A tryptophan near the C-terminus stands out on this target, a bacterial DUF1918 domain-containing protein, and the starting nanobody gathers hydrophobic side chains around it. All structures and binding outcomes here are computed, not measured.

Target: MNRHKFAIGQVVEFLPGPRDANIPRGRYKIQRLMPAESREPQYRVKHAADSHERVLPESQLAAEPGMWR

Starting nanobody: QVQLVESGGGLVQAGDSLRLSCAASGRTSSDYDMGWFRQALGKEREFVAVILGLSGYTYYTDSVKGRFTISRDNAKNTVYLQMNSLKPEDTAVYYCARIEYYVTSSGTSNTVKPYWGQGTQVTVSS

Backbone model:
Amino acid sequence: MNRHKFAIGQVVEFLPGPRDANIPRGRYKIQRLMPAESREPQYRVKHAADSHERVLPESQLAAEPGMWR
Amino acid sequence: QVQLVESGGGLVQAGDSLRLSCAASGRTSSDYDMGWFRQALGKEREFVAVILGLSGYTYYTDSVKGRFTISRDNAKNTVYLQMNSLKPEDTAVYYCARIEYYVTSSGTSNTVKPYWGQGTQVTVSS
Repeated sequence: MNRHKFAIGQVVEFLPGPRDANIPRGRYKIQRLMPAESREPQYRVKHAADSHERVLPESQLAAEPGMWR
Repeated sequence: QVQLVESGGGLVQAGDSLRLSCAASGRTSSDYDMGWFRQALGKEREFVAVILGLSGYTYYTDSVKGRFTISRDNAKNTVYLQMNSLKPEDTAVYYCARIEYYVTSSGTSNTVKPYWGQGTQVTVSS
């Protein structure tokens, strides 16, 4: 069973941790679902203001409010 | 494989507080997202609050922000909804849910599928 909750193209908000000062705040778009080898799913994501992608764990991403309607 | 039992509902006056509980039994985990939804008579079910399993982050629908608080006691496998400053428009059956997500193998679509409890009635009179 696929543990990922977000799909490619979905817009999510970044939830920064204490060591994430260098990571742009705001909304990211899901580019790829990383292989689910651990209990925490990871995603390759892209910020609109950033030219490159990064990998963030699901625990640091929040759906837009309409996901749960 | 999981059973959710809501409790704590009742009849109260506008301005009162209630605390709802959702006890989970069977196959449980703190990693699951858990939420509260409500359905008023003749209306569609609506989202109220969610607590994320991995981060503990919480979200609320706009109409309850500042009044309702979702929390989780992992040792008791129980999720709570503290409802303060209740209004007549909060009258509904409140359902606890374990929120499951199904993403297609291509990764391009997802479905949110709550696993529901049986509900507890909250009635707020003016």

Numbering is sequential along each chain, not by an antibody scheme. Each trial mutates the reference, the best nanobody so far; the residues it touches are the target's.

## Trial 1

Problem: Y57 rests on target L15, Y101 touches K5 and M67 and hydrogen-bonds to W68, and T108 grazes A7 and I8. Does predicted binding get worse or better with Y57R/Y101L/T108S?

Solution: Worse, most likely. No reliable pose emerges; losing the ring and hydroxyl of binder Y101 may contribute.

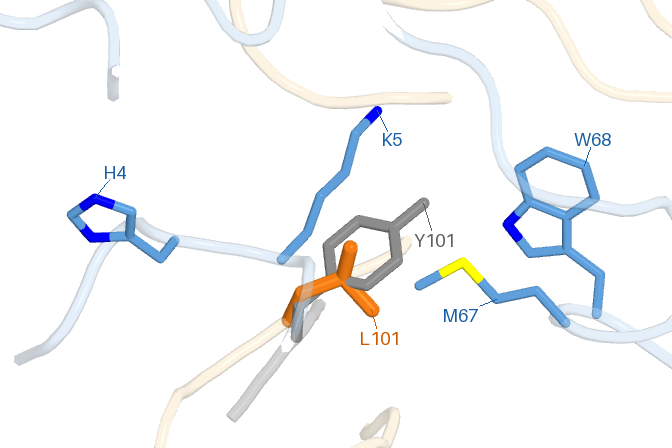
Y101L (old side chain gray, new orange) overlaid on the reference pose, near target K5, M67 and W68 (blue). Here and below, any dashes link polar atoms that lie close in one sampled model; the text follows the consensus of the predictions, so the two can differ.

## Trial 2

Problem: Y101 contacts target K5, M67 and W68, V103 meets K5, and V112 meets M67. Hypothetically, would Y101W/V103L/V112L make binding worse or better?

Solution: Neither, the model suggests, so the reference stays. W101 keeps those partners and adds target A63, L103 meets H4, F6 and A7, and L112 moves to W68. Extra packing may offset the lost hydrogen bond.

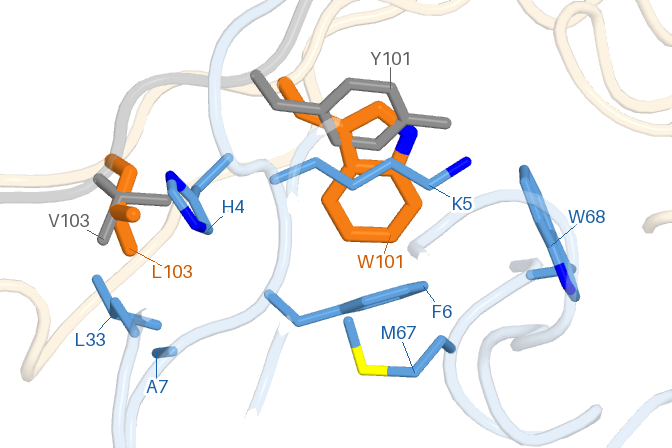
Y101W/V103L near target K5, F6, M67 and W68.

## Trial 3

Problem: Y57 touches target L15, Y101 spans K5, M67 and W68, and S109 grazes A7. Is complex formation favoured or disfavoured by Y57M/Y101D/S109L?

Solution: Predicted to be disfavoured, with no dependable pose. Aspartate probably suits the nonpolar target M67 and W68 poorly.

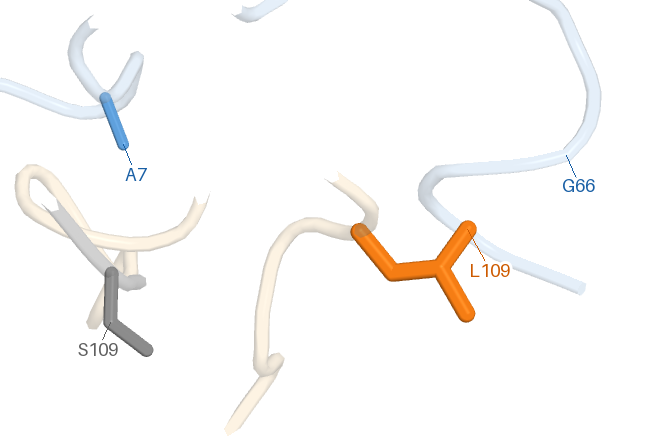
S109L overlaid on the reference pose, near target A7 and G66.

## Trial 4

Problem: D33 forms a salt bridge with target K5, V103 leans on that lysine, and L52 brushes K5, L61 and W68. Would D33Y/L52Y/V103K leave binding unaffected?

Solution: No, predicted binding drops. The pose is uncertain, but removing an acid and adding a positive charge beside target K5 could turn attraction into repulsion.

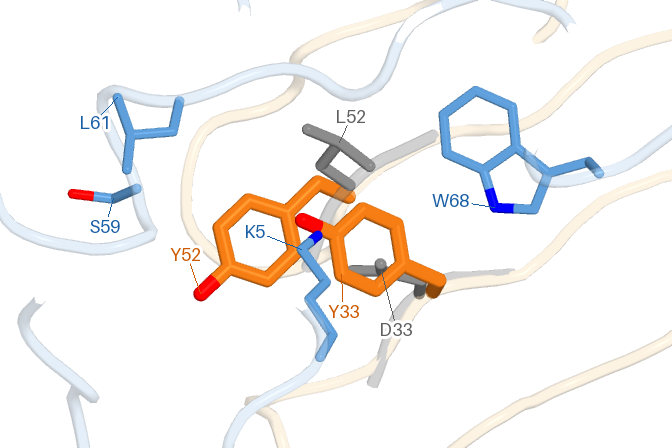
D33Y/L52Y overlaid on the reference pose, near target K5, L61 and W68.

## Trial 5

Problem: D33 pairs with target K5, Y102 has no steady partner, and S106 skims I8. Tighter or looser binding after D33A/Y102L/S106G?

Solution: Looser, by prediction, with no settled pose. The missing salt bridge is again a suspect.

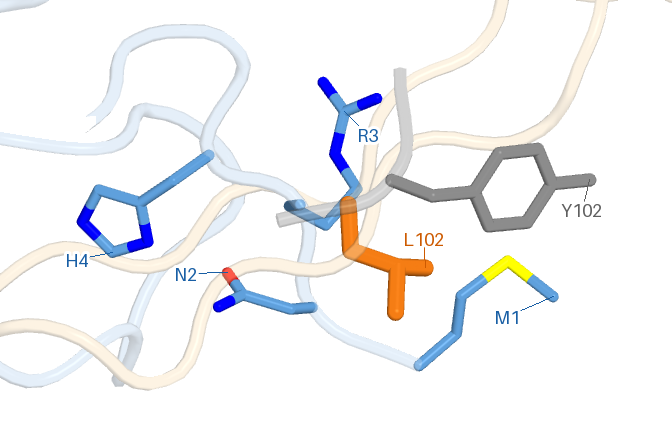
Y102L overlaid on the reference pose, near target R3 and H4.

## Trial 6

Problem: V103 touches target K5, S106 skims I8, and G107 forms a backbone-to-backbone hydrogen bond with I8. Does V103M/S106M/G107Y strengthen binding?

Solution: No, modelled binding weakens and the pose is unresolved. Replacing glycine with a bulky ring may obstruct the backbone pairing.

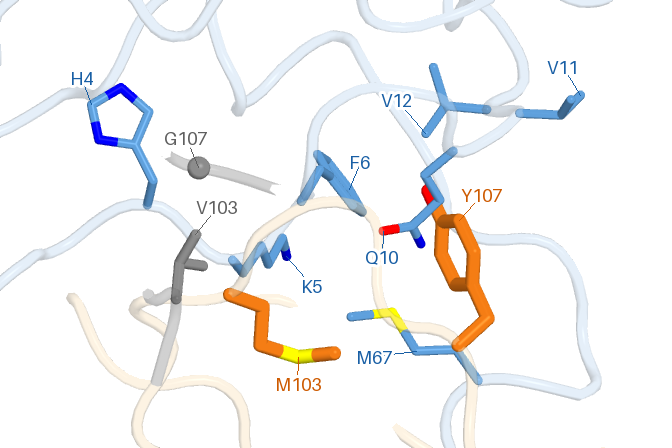
V103M/G107Y overlaid on the reference pose, near target K5, F6 and Q10.

## Trial 7

Problem: Y57 meets target L15, Y101 contacts K5, M67 and W68, and Y102 lacks a steady partner. Does predicted binding get worse or better with Y57F/Y101G/Y102F?

Solution: Worse, most likely. No reliable pose emerges, but stripping away the side chain of binder Y101 seems costlier than the conservative swaps.

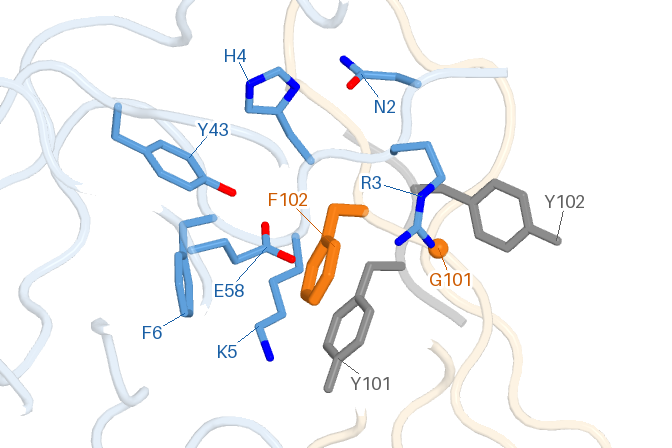
Y101G/Y102F overlaid on the reference pose, near target H4, K5 and F6.

## Trial 8

Problem: Y59, I99 and Y101 all contact target W68; Y59 also meets A62, and Y101 meets K5 and M67. Would Y59N/I99N/Y101L make binding worse or better?

Solution: Worse, in the model, with no convincing pose. Polar asparagines probably make poor cover for the target's tryptophan.

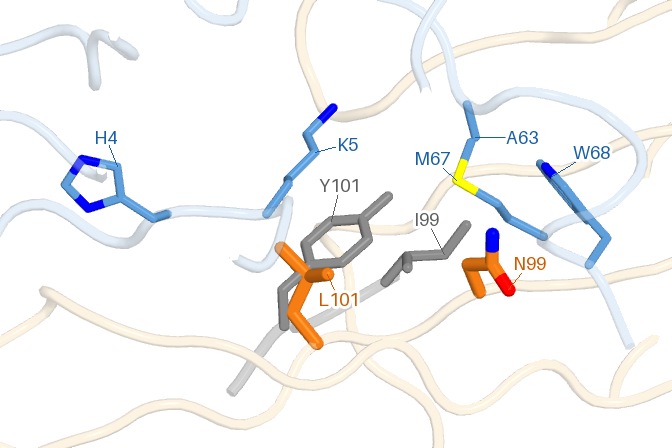
I99N/Y101L near target K5, M67 and W68.

## Trial 9

Problem: S55 touches target S59, V112 touches M67, and P114 makes no steady contact. Is complex formation favoured or disfavoured by S55Y/V112P/P114F?

Solution: Strongly favoured in the prediction, and this becomes the reference. Y55 and P112 keep the old partners, while F114 lies against target M67, W68 and R69. The pose shifts, moving binder F47 from target W68 to P65 and binder Y59 off A62 and W68. The new phenyl ring plausibly helps by covering the target's tail, though no mutation is tested alone.

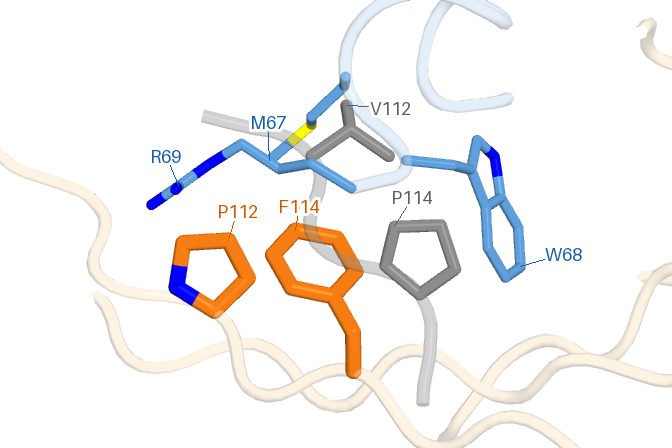
V112P/P114F near target M67, W68 and R69, with the old binder overlaid on the new pose.

## Trial 10

Problem: G53 grazes target K5, Y55 meets S59, and I99 rests on M67 and W68. Would G53S/Y55A/I99L leave binding unaffected?

Solution: No, predicted binding drops sharply, leaving no trustworthy pose. Losing the ring of binder Y55 or reshaping the fit against target W68 could be responsible.

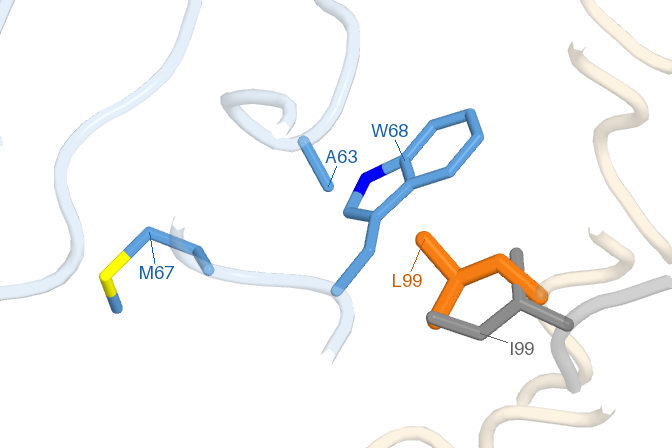
I99L near target A63, M67 and W68.

## Trial 11

Problem: Y59 now rests on target E13 and L15, I99 on M67 and W68, and S109 grazes A7. Tighter or looser binding after Y59W/I99V/S109R?

Solution: Looser, as computed. W59 meets target L15 and R25, and R109 lies along H4, K5 and F6, hydrogen-bonding to the H4 backbone. However, V99 scarcely reaches M67 and W68, and the pose shifts, with binder D31 replacing D33 in the salt bridge. Poorer hydrophobic packing may outweigh the gains.

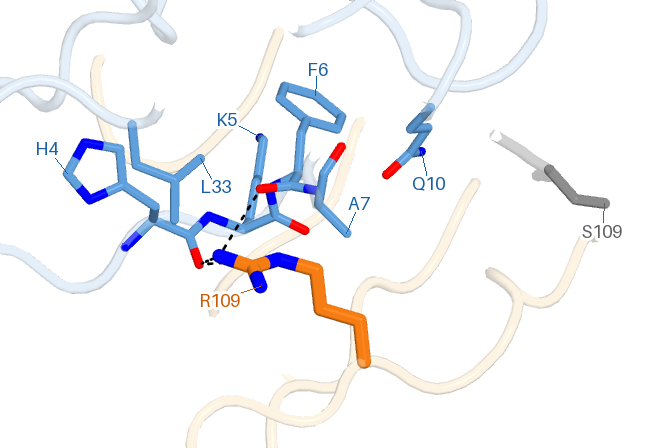
S109R near target H4, K5 and F6, with the old binder overlaid on the new pose.

## Trial 12

Problem: Y57 touches target L15, G17 and Q60, Y102 now meets M1, and S109 grazes A7. Does Y57R/Y102R/S109Q bring stronger binding than the reference?

Solution: Yes, stronger binding is predicted, and this becomes the reference. R57 lies against target L15 and hydrogen-bonds to the backbones of L15 and S59, while binder Y55 gains contact with E40 and a hydrogen bond to E58. R102 and Q109 touch little, so R57, a long donor suited to backbone carbonyls, is the likeliest contributor.

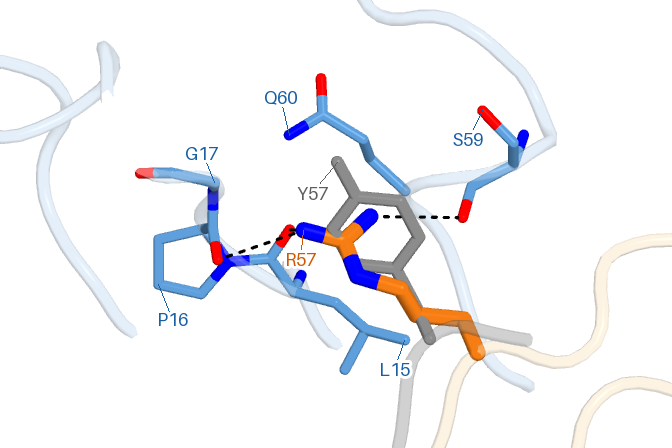
Y57R near target L15, G17, S59 and Q60.

## Trial 13

Problem: D33 pairs with target K5 and touches W68, V103 covers K5, F6 and A7, and P112 meets M67. Does predicted binding get worse or better with D33V/V103P/P112V?

Solution: Much worse, most likely, with no dependable pose. Valine cannot form the salt bridge, and proline at 103 may distort the CDR3 loop.

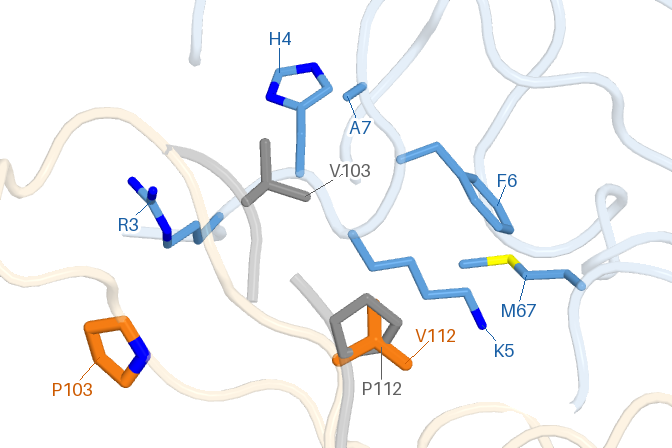
V103P/P112V overlaid on the reference pose, near target K5, F6, A7 and M67.

## Trial 14

Problem: Y55 lies against target E40, E58 and S59, hydrogen-bonding to E58; Q109 grazes A7, and T111 has no steady partner. Would Y55S/Q109S/T111S make binding worse or better?

Solution: Far worse, by prediction. S55 keeps only target S59, and binder W116 loses W68. Contacts at 109 and 111 are unchanged, suggesting that tyrosine's reach matters.

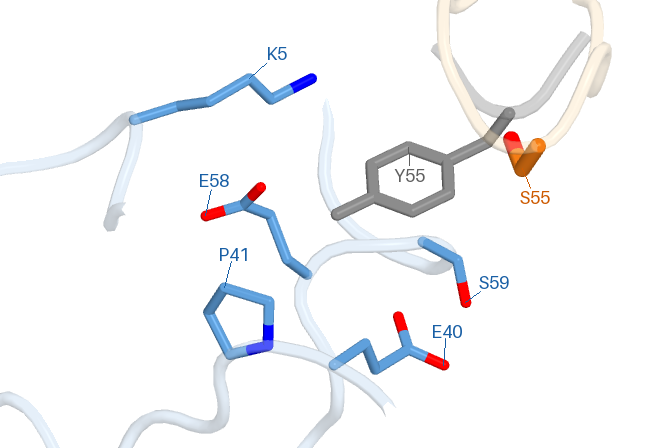
Y55S near target E40, E58 and S59.

## Trial 15

Problem: D31 brushes target R3 and K5, R57 bonds to the L15 and S59 backbones, and F114 covers M67, W68 and R69. Is complex formation favoured or disfavoured by D31Q/R57V/F114L?

Solution: Heavily disfavoured in the model. Q31 has no steady partner, V57 only skims target L15 and S59, and L114 keeps just W68. Lost hydrogen bonds and reduced packing probably both count.

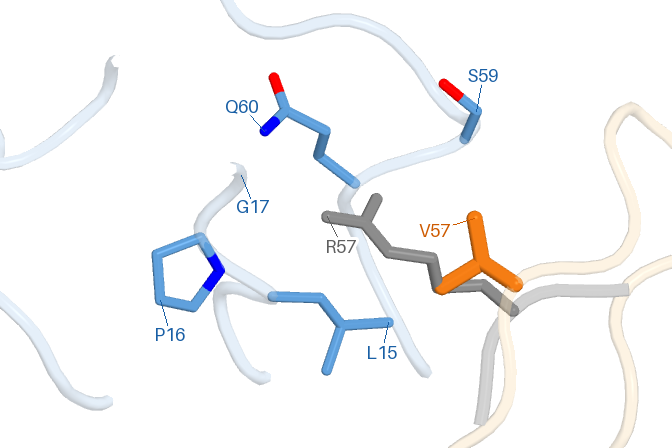
R57V near target L15, S59 and Q60.

## Trial 16

Problem: Y59 rests on target E13 and L15, I99 on M67 and W68, and T104 makes no steady contact. Would Y59K/I99V/T104N leave binding unaffected?

Solution: No, predicted binding falls steeply, with no reliable pose to explain why. As in trial 11, binder Y59 and I99 change together, so either could matter.

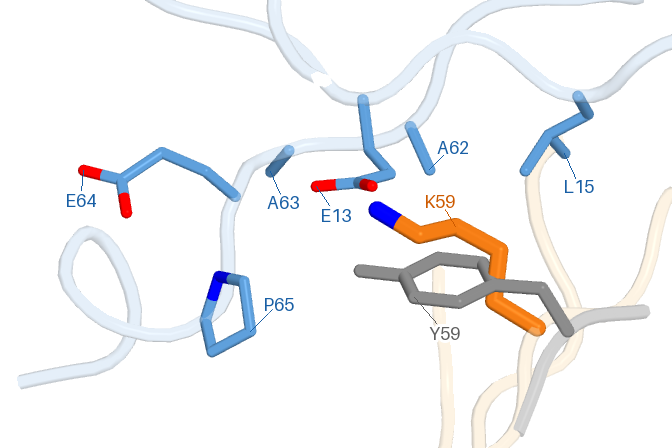
Y59K overlaid on the reference pose, near target E13, L15 and A62.

## What this target wants

The best design comes from trial 12. It carries S55Y/Y57R/Y102R/S109Q/V112P/P114F and is predicted to bind far better than the start, with moderate confidence in its interface.

Final nanobody: QVQLVESGGGLVQAGDSLRLSCAASGRTSSDYDMGWFRQALGKEREFVAVILGLYGRTYYTDSVKGRFTISRDNAKNTVYLQMNSLKPEDTAVYYCARIEYRVTSSGTQNTPKFYWGQGTQVTVSS

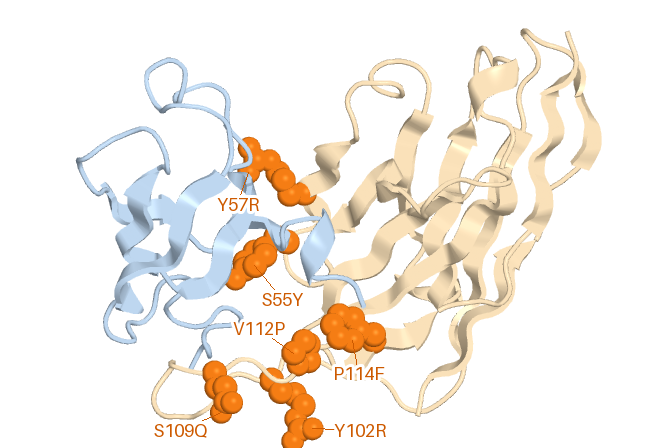
The final complex, with the target pale blue, the binder pale orange and mutated side chains as orange spheres.

The predictions favour hydrophobic cover for target M67 and W68, supplied by binder I99, P112, F114 and an aromatic at 101, with support from F37, V50 and W116. In CDR2, they favour tyrosine at 55, reaching target E40 and E58, and arginine at 57, bonding to the target's backbone. Near the target's N-terminus, they favour an acid at binder position 33 for K5, glycine at 107 against the I8 backbone, and the retained N110, which hydrogen-bonds to K5 and Q10.

Because mutations come in groups, these assignments are inferences. The predictions argue against removing the acid at binder position 33, shrinking 55, 99, 101 or 114, crowding 107, or placing small polar side chains where hydrophobic ones cover the target's tryptophan.